Nanobody design against a Lactobacillales flagellar basal body protein

The starting design is a 123-residue nanobody (VHH) modelled against a mostly helical surface of a flagellar basal body protein from Lactobacillales. All structures and binding effects here are computed, not measured. Numbering runs sequentially along each chain and follows no antibody scheme.

Target: MNHLLNISRSGINGLQKKLNATSHNIANVNTVGYKEQTMQFKELLHNPILNSQAPIDAAAQSSIYRGVEAELEQIHFEQGAFVSTGNEWDVALAGQGFFGLRDENNQLTLTRNGNFGLDETGRVVNSQGQAVDMARYLPENAWPKGTVGIDQLGNVSITTADRRQTLVGKINVYQPENLNQLEASGNGQFQLIEGGQAQLVNEGFTVRQGSLEQSNVNIAQSMTDLMVTQRAYSLNTRVLQSTDELLSITNRMTD

Starting nanobody: QVQLQESGGGLVQAGGSLRLSCTASGRISSNARYGWFRQAPGKEREFVATVLRSKPRTDYADSVKGRFTISRDNAKNTVYLQMNSLKPEDTAVYYCAALNLRVGGSNTPSVYWGQGTQVTVSS

The two are predicted to dock like this:
């Protein structure tokens, strides 16, 4: 009896975590550069504790899985669709790689979200005010006023009204040695795990000015997955409740 | 807790229009979503449309984009599905859903379902 309750409780916990991951994906379907996150489960083979002697509803019996031992978080890094915005500081990466962000402690965070702009001091920042990692050939306060051009390698030039072009910097693109070294840090951003390494790269990507990468979440599939998982969760919750009621009845029937 | 009741189903000719309604009773979070799903005979239930309760943010399955419009009236706790240019392949039982996907006050995202309403599109 303890094994049946533990198997059912483990399965419900796994389904709950899958519901939370799917819900998170749906909430971020319109988040620029968002990468879908899923839960991968290992199924354990247990002795058949769920035997025919338990008076479990026949319809519910087919929904009882053997226990779920481990949940593995998985980030899907497939490229999302591009949307043209016309904003000169919006950029998207075609191909491999990530933009870099620096916090106040100069820690590197990686992102596919290229929604950038200038802050009040002229620094290139994202929508959250984090500094975009880039080589600067001129201090931002020395940049001429004009139209910003960003080429395929991330080189930033400013063209003034007299059509002079000044190279002012380069947006750095990073490639982790292994994508498994990335973990989600919120807001569509990724941090390297302990011992993880990311290198500046000059190939394997194309920067597209005036575009943003959309989420790679498929809303129709995600809504379907939510429905399926919620139904499985409800069925397993009902099985657990029925098992508890059976155990309560059995205890009362023994002298 | 939350009970959902669909109405407005029926028989309609191909190319015609039909409007489904779904009225919710009970407490629904202001950050919840309404959704429509459908299930044709012998097929799995599939997503049709969703709308945020708090904002007019909508999303549709590719198969219905441009033909179906989801909307809601929060004063009446009602969600609507306007179905235009109906095709025989739209024939299904249509289910209304209320989805509380917020993490925080609940341990698990909640989905509440209606009993469904039949839509039949004749050729």
């Amino acid at each position: 009896m303890n094994h049946l309750l533990n198997i059912s409780r483990s399965g419900i916990n796994g389904l709950q975590k899958k519901l939370n991951a799917t819900s998170h994906n749906i909430a971020n379907v319109n988040t620029v550069g968002y990468k879908e996150q899923t839960m991968q489960f290992k199924e354990l083979l247990h002795n058949p504790i769920l035997n025919s002697q338990a008076p479990i509803d026949a319809a519910a019996q087919s929904s009882i899985y053997r226990g779920v031992e481990a949940e593995l978080e998985q980030i899907h890094f497939e490229q999302g669709a591009f949307v043209s915005t016309g904003n000169e500081w919006d950029v998207a990466l075609a191909g491999q790689g990530f933009f870099g962000l620096r916090d106040e402690n100069n820690q590197l965070t990686l992102t596919r979200n290229g929604n950038f702009g200038l802050d009040e001091t002229g620094r290139v920042v994202n929508s959250q005010g984090q500094a975009v990692d880039m080589a600067r050939y001129l201090p931002e306060n020395a940049w001429p006023k004009g139209t910003v051009g960003i080429d395929q390698l991330g080189n930033v030039s400013i063209t003034t009204a007299d059509r002079r072009q000044t190279l002012v910097g380069k947006i750095n693109v990073y490639q982790p040695e292994n994508l498994n070294q990335l973990e989600a840090s919120g807001n569509g951003q990724f941090q390297l795990i302990e011992g993880g390494q990311a290198q500046l790269v000059n190939e394997g990507f194309t920067v597209r000015q005036g575009s943003l990468e959309q989420s790679n979440v498929n809303i129709a599939q995600s809504m379907t997955d939510l429905m399926v998982t919620q139904r499985a969760y409800s069925l397993n919750t009902r099985v657990l409740q029925s098992t508890d009621e059976l155990l309560s009845i059995t205890n009362r029937m023994t002298d | 807790q939350v009970q959902l009741q669909e109405s407005g189903g029926g028989l309609v000719q191909a190319g015609g229009s039909l409007r489904l309604s779904c009225t919710a009773s009970g407490r629904i979070s202001s950050n919840a979503r309404y959704g429509w799903f459908r299930q044709a005979p012998g097929k799995e239930r599939e997503f049709v449309a969703t709308v945020l309760r708090s904002k007019p943010r909508t999303d549709y399955a590719d198969s219905v984009k441009g033909r179906f419009t989801i909307s809601r009236d929060n004063a009446k706790n009602t969600v609507y599905l306007q179905m235009n240019s109906l095709k025989p392949e739209d024939t299904a039982v249509y289910y209304c859903a209320a989805l509380n996907l917020r993490v925080g006050g609940s341990n698990t995202p909640s989905v509440y379902w209606g009993q469904g309403t039949q839509v039949t599109v004749s050729s």

The nanobody's framework residues F37, R45, F47 and W113 cover target A220, M223 and M227. In CDR3, L101, T108, P109 and V111 reach target Q16, L19, N20, S23, I26, L226 and Q230, while CDR2 meets target N30, I219 and M223. Mutations are all in the nanobody, and each mutant is compared with the parent, the best design up to that point.

1. R33K, N107S and P109R. R33 in CDR1 grazes target I26 and M223. In CDR3, N107 brushes target N20 and P109 rests on target L19, N20 and S23. The predicted effect is strongly negative, and no reliable pose emerges. A long, charged arginine may fit poorly where proline lay against the helix, though the mutations cannot be judged separately.

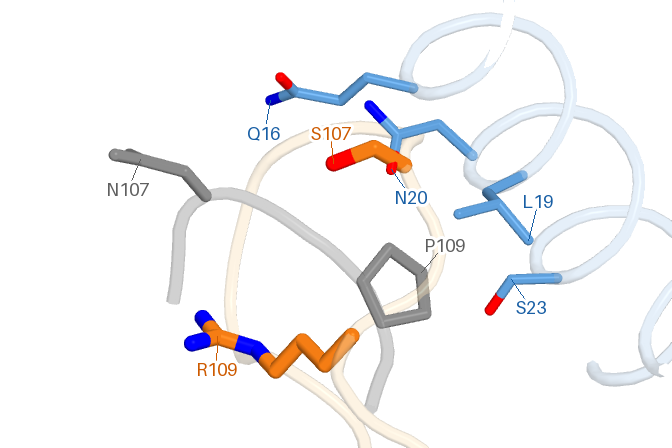
P109R and N107S on the parent's pose near target Q16, L19, N20 and S23, with old side chains gray, new ones orange and target residues blue. Throughout, dashed lines are the polar contacts of just the one model drawn; a bond that most other predictions lack is treated as absent in the text.

2. R57E and L101H. R57 in CDR2 hydrogen-bonds to target N30. L101 touches target S23, I26 and L226, and its backbone bonds to S23. The mutant is a poorer predicted binder, with an uncertain placement. Reversing the charge at 57 or putting a polar ring on a largely nonpolar patch could be responsible.

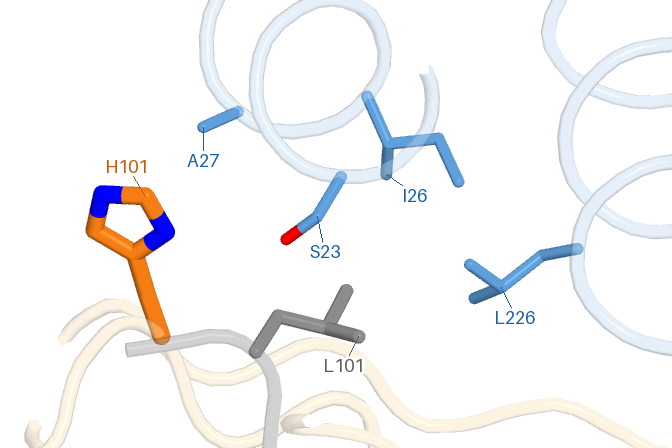
L101H beside target S23, I26, A27 and L226.

3. L101Y and P109L. These CDR3 residues together cover target L19, N20, S23, I26 and L226. The pair is expected to reduce affinity sharply, and the complex cannot be modelled with confidence. Both replacements are larger, so crowding is plausible, as is lost loop rigidity.

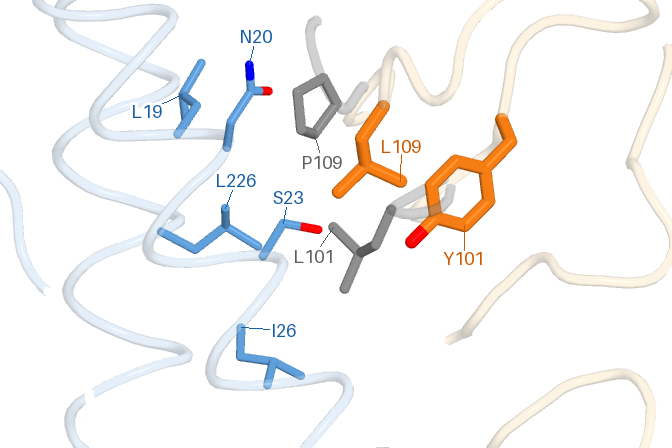
L101Y and P109L on the parent's pose, with target L19, N20, S23, I26 and L226.

4. R33Y and T108G. R33 has only marginal contact with target I26 and M223, while T108 lies against target Q16 and hydrogen-bonds to it. The predicted effect is negative, and the pose is unresolved. Glycine gives up threonine's side chain and may loosen CDR3, and tyrosine may be too wide for position 33.

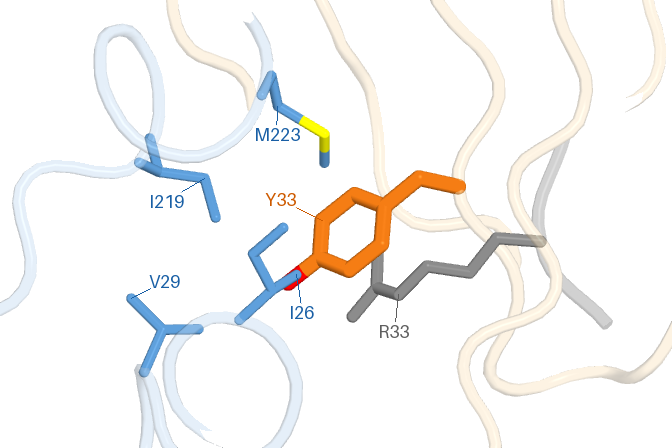
R33Y among target I26, V29, I219 and M223.

5. R57Y, L99Y and T108K. R57 and T108 hydrogen-bond to target N30 and Q16 respectively, and L99 in CDR3 skims target M223 and L226. This is a much poorer predicted binder, with no dependable pose. Both hydrogen bonds are at risk, and a ring at 99 may lack room.

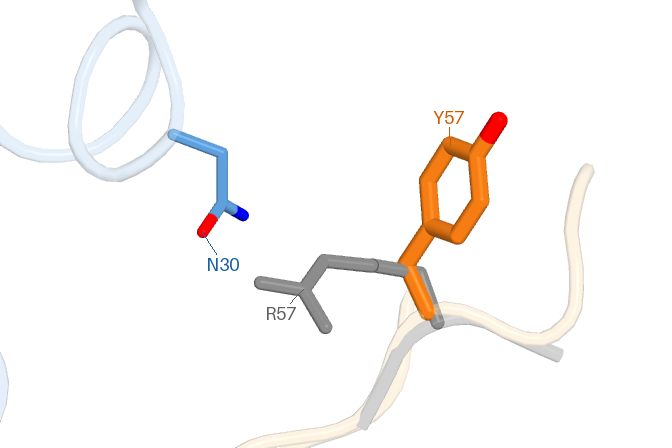
R57Y on the parent's pose, next to target N30.

6. R33Q and K55I. R33 lightly touches target I26 and M223, and K55 in CDR2 has no stable target contact. The mutations are expected to enhance affinity, and this mutant becomes the parent. Q33 settles against target I26 and M223 and hydrogen-bonds to the backbone of target I219, while I55 just reaches target N30. The pose shifts: R57 trades its bond with target N30 for one to the target V217 backbone, and both R57 and T50 gain contact with target I219. L101 loses its bond to target S23 and its contact with target L226. Neutral glutamine probably suits this nonpolar site better than arginine, although K55I may contribute too.

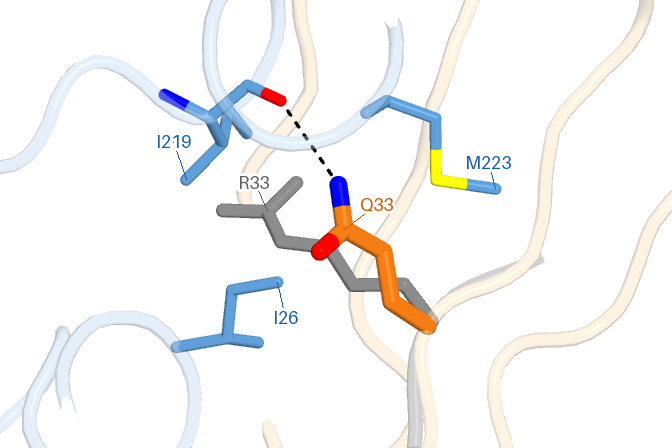
R33Q with target I26, I219 and M223, the old binder laid onto the new pose.

7. R57I, L101N and P109I. R57 now lies along target V29 and I219 and bonds to the target V217 backbone. L101 meets target S23, I26 and A27, and P109 meets target L19 and S23. The predicted effect is severely negative, leaving no trustworthy pose. Asparagine may offer too little nonpolar surface, and the branched isoleucines may fit their sites poorly.

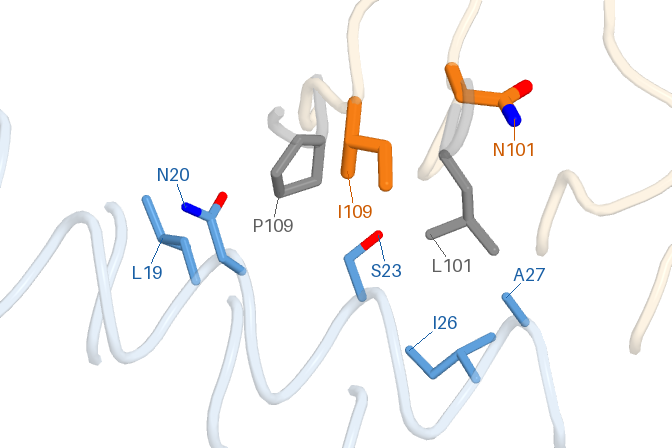
P109I and L101N on the parent's pose, near target L19, N20, S23, I26 and A27.

8. L52I, S54E and L99Y. In CDR2, L52 touches target V29 and S54 has no lasting contact, while L99 sits against target L226. Together they are expected to reduce affinity greatly, and the placement is uncertain. L99Y also appears in mutant 5, which suggests limited space there without proving it.

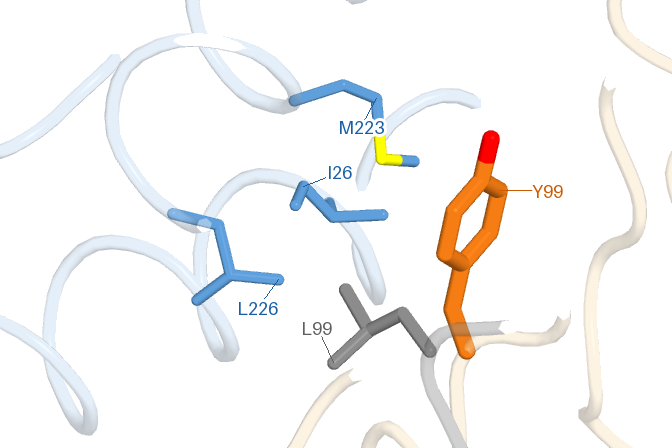
L99Y beside target I26, M223 and L226.

9. Q33E, P109S and V111P. Q33 contacts target I26 and M223 and bonds to the target I219 backbone. P109 touches target L19 and S23, and V111 touches target L226. The result is a far poorer predicted binder that finds no convincing pose. Glutamate lacks glutamine's hydrogen-bond donor and brings charge to a nonpolar site, and moving the proline may distort CDR3.

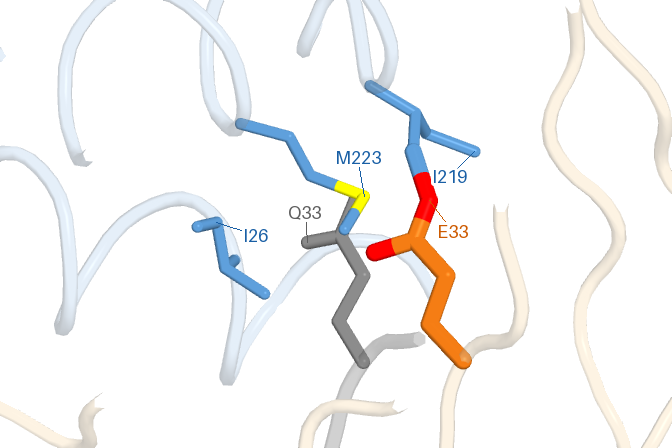
Q33E with target I26, I219 and M223.

10. R57K and V111F. R57 contacts target V29 and I219 and the target V217 backbone, while V111 reaches only target L226. The predicted effect is positive, and both mutations pass into the new parent. K57 keeps the V29 and I219 contacts but loses the hydrogen bond. F111 spreads across target M223, L226, M227 and Q230, and its backbone bonds to Q230. The ring's broader coverage of this mostly hydrophobic helix face is the likelier source of the gain, though it is not tested alone.

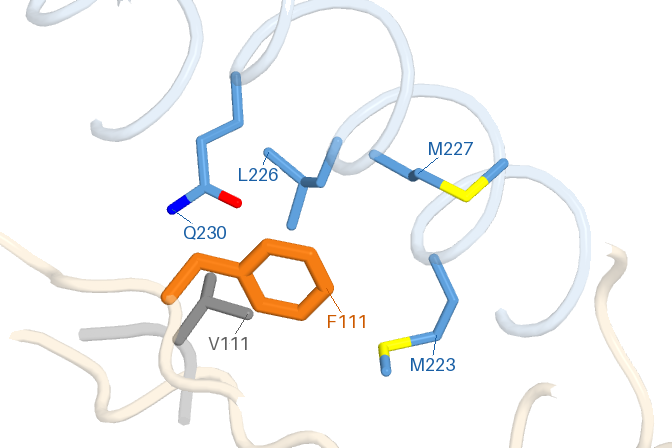
V111F against target M223, L226, M227 and Q230.

11. Y34N and D59T. Y34 in CDR1 grazes target M223, and D59 in CDR2 rests against target I219 and A220. The pair is expected to reduce affinity substantially, and no pose is well supported. These modest contacts do not explain so large an effect, though Y34 may help support the nanobody's own structure.

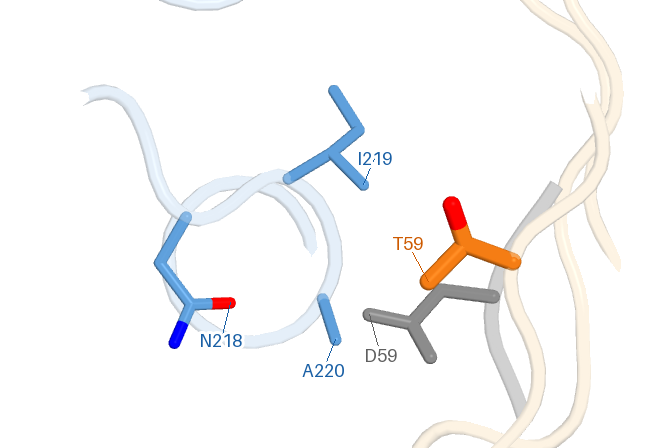
D59T near target N218, I219 and A220.

12. L52I and T58I. In CDR2, L52 lies against target V29 and I219, and T58 only brushes I219. Conservative as they look, the mutations give a much poorer predicted binder, without a reliable pose. The contacts offer little explanation, but L52I also occurs in mutant 8, so leucine's shape may matter.

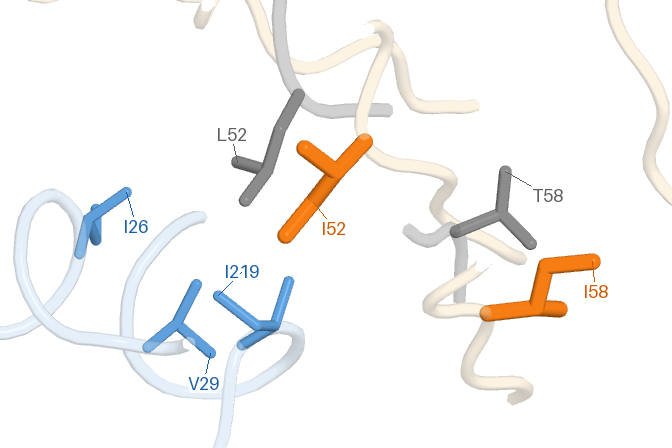
L52I and T58I with target I26, V29 and I219.

13. N107L and P109S. N107 has no consistent target contact, and P109 covers target L19, N20 and S23. The predicted effect is about neutral, so the parent stays. L107 reaches target L19 and Y233, while S109 loses steady contact. A gain and a loss may cancel, and proline appears dispensable at 109, at least alongside L107.

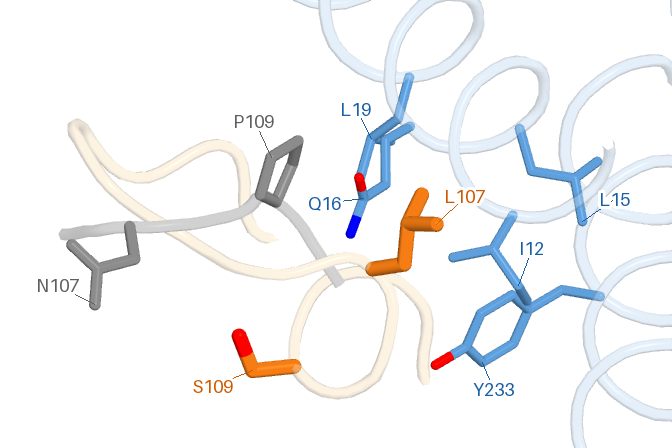
P109S and N107L near target I12, L15, Q16, L19 and Y233, the old binder laid onto the new pose.

14. G35L, I55Y and L101Q. G35 in CDR1 lies just within reach of target M223, I55 skims target V29 and N30, and L101 contacts target S23 and I26. The predicted effect is strongly negative, and the docking is unresolved. Leucine may not fit where glycine sat, and glutamine makes position 101 more polar.

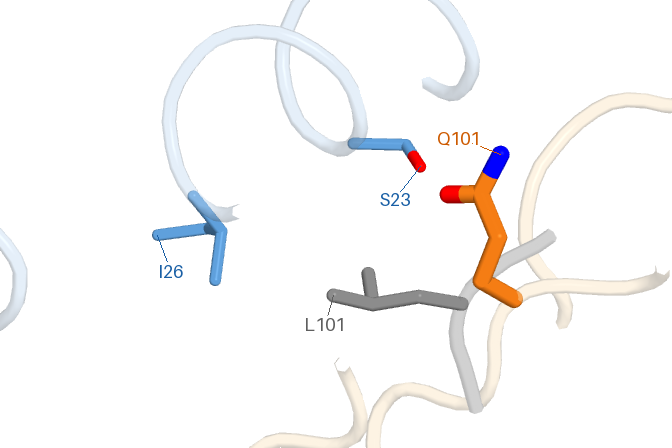
L101Q on the parent's pose, beside target S23 and I26.

15. L99A, N107L and S110Y. All are in CDR3, where L99 touches target L226 and neither N107 nor S110 has steady target contact. The set is expected to enhance affinity, and all three are kept. A99 still touches target L226. L107 nestles among target I12, L15, Q16, L19 and Y233, with a backbone bond to Q16. Y110 contacts target L19, L226 and Q230, hydrogen-bonds to the backbones of L226 and Q230, and bonds to Q230 through its own backbone. L101 regains target L226, while R45 loses target M227 and P109 loses target L19 and N20. The new side chains probably fill hydrophobic space between the helices, perhaps with room freed by alanine, but their shares are unknown.

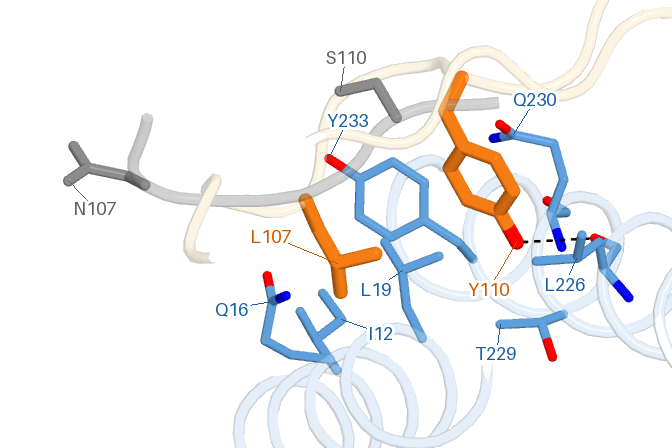
S110Y and N107L among target I12, Q16, L19, L226, T229, Q230 and Y233.

Mutant 15 is the best design overall, carrying R33Q, K55I, R57K, L99A, N107L, S110Y and V111F. It is a far better predicted binder than the start, with moderate confidence in the modelled interface.

Final nanobody: QVQLQESGGGLVQAGGSLRLSCTASGRISSNAQYGWFRQAPGKEREFVATVLRSIPKTDYADSVKGRFTISRDNAKNTVYLQMNSLKPEDTAVYYCAAANLRVGGSLTPYFYWGQGTQVTVSS

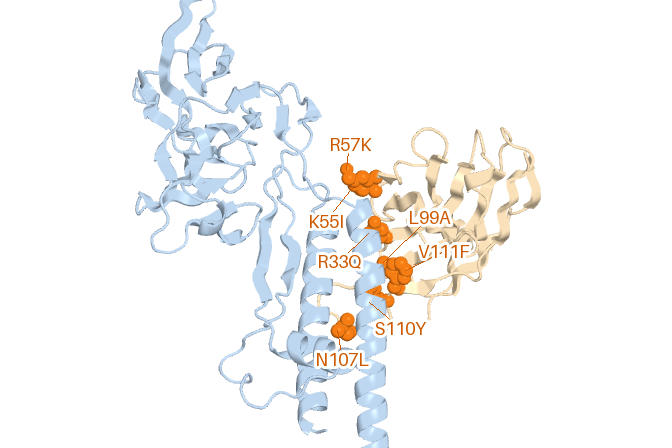
The final complex, with the target pale blue, the nanobody pale orange and side chains that differ from the start as orange spheres.

The predictions favor broad hydrophobic coverage of this target's helices, supported by hydrogen bonds involving backbone atoms. In CDR3, that means leucine at 107 toward target I12, L15, L19 and Y233, and aromatics at 110 and 111 around target L226 and Q230, with a small residue at 99 and leucine at 101. Framework F37, F47 and W113 cover target A220, M223 and M227. Position 33 favors a neutral amide that can bond to the target I219 backbone, while L52 and a long basic side chain at 57 cover target V29 and I219.

The predictions disfavor mutants with charge or a ring at 33, tyrosine at 99, polar or aromatic residues at 101, isoleucine at 52, or larger side chains at 109. Every mutation comes with at least one other, so these preferences remain inferences.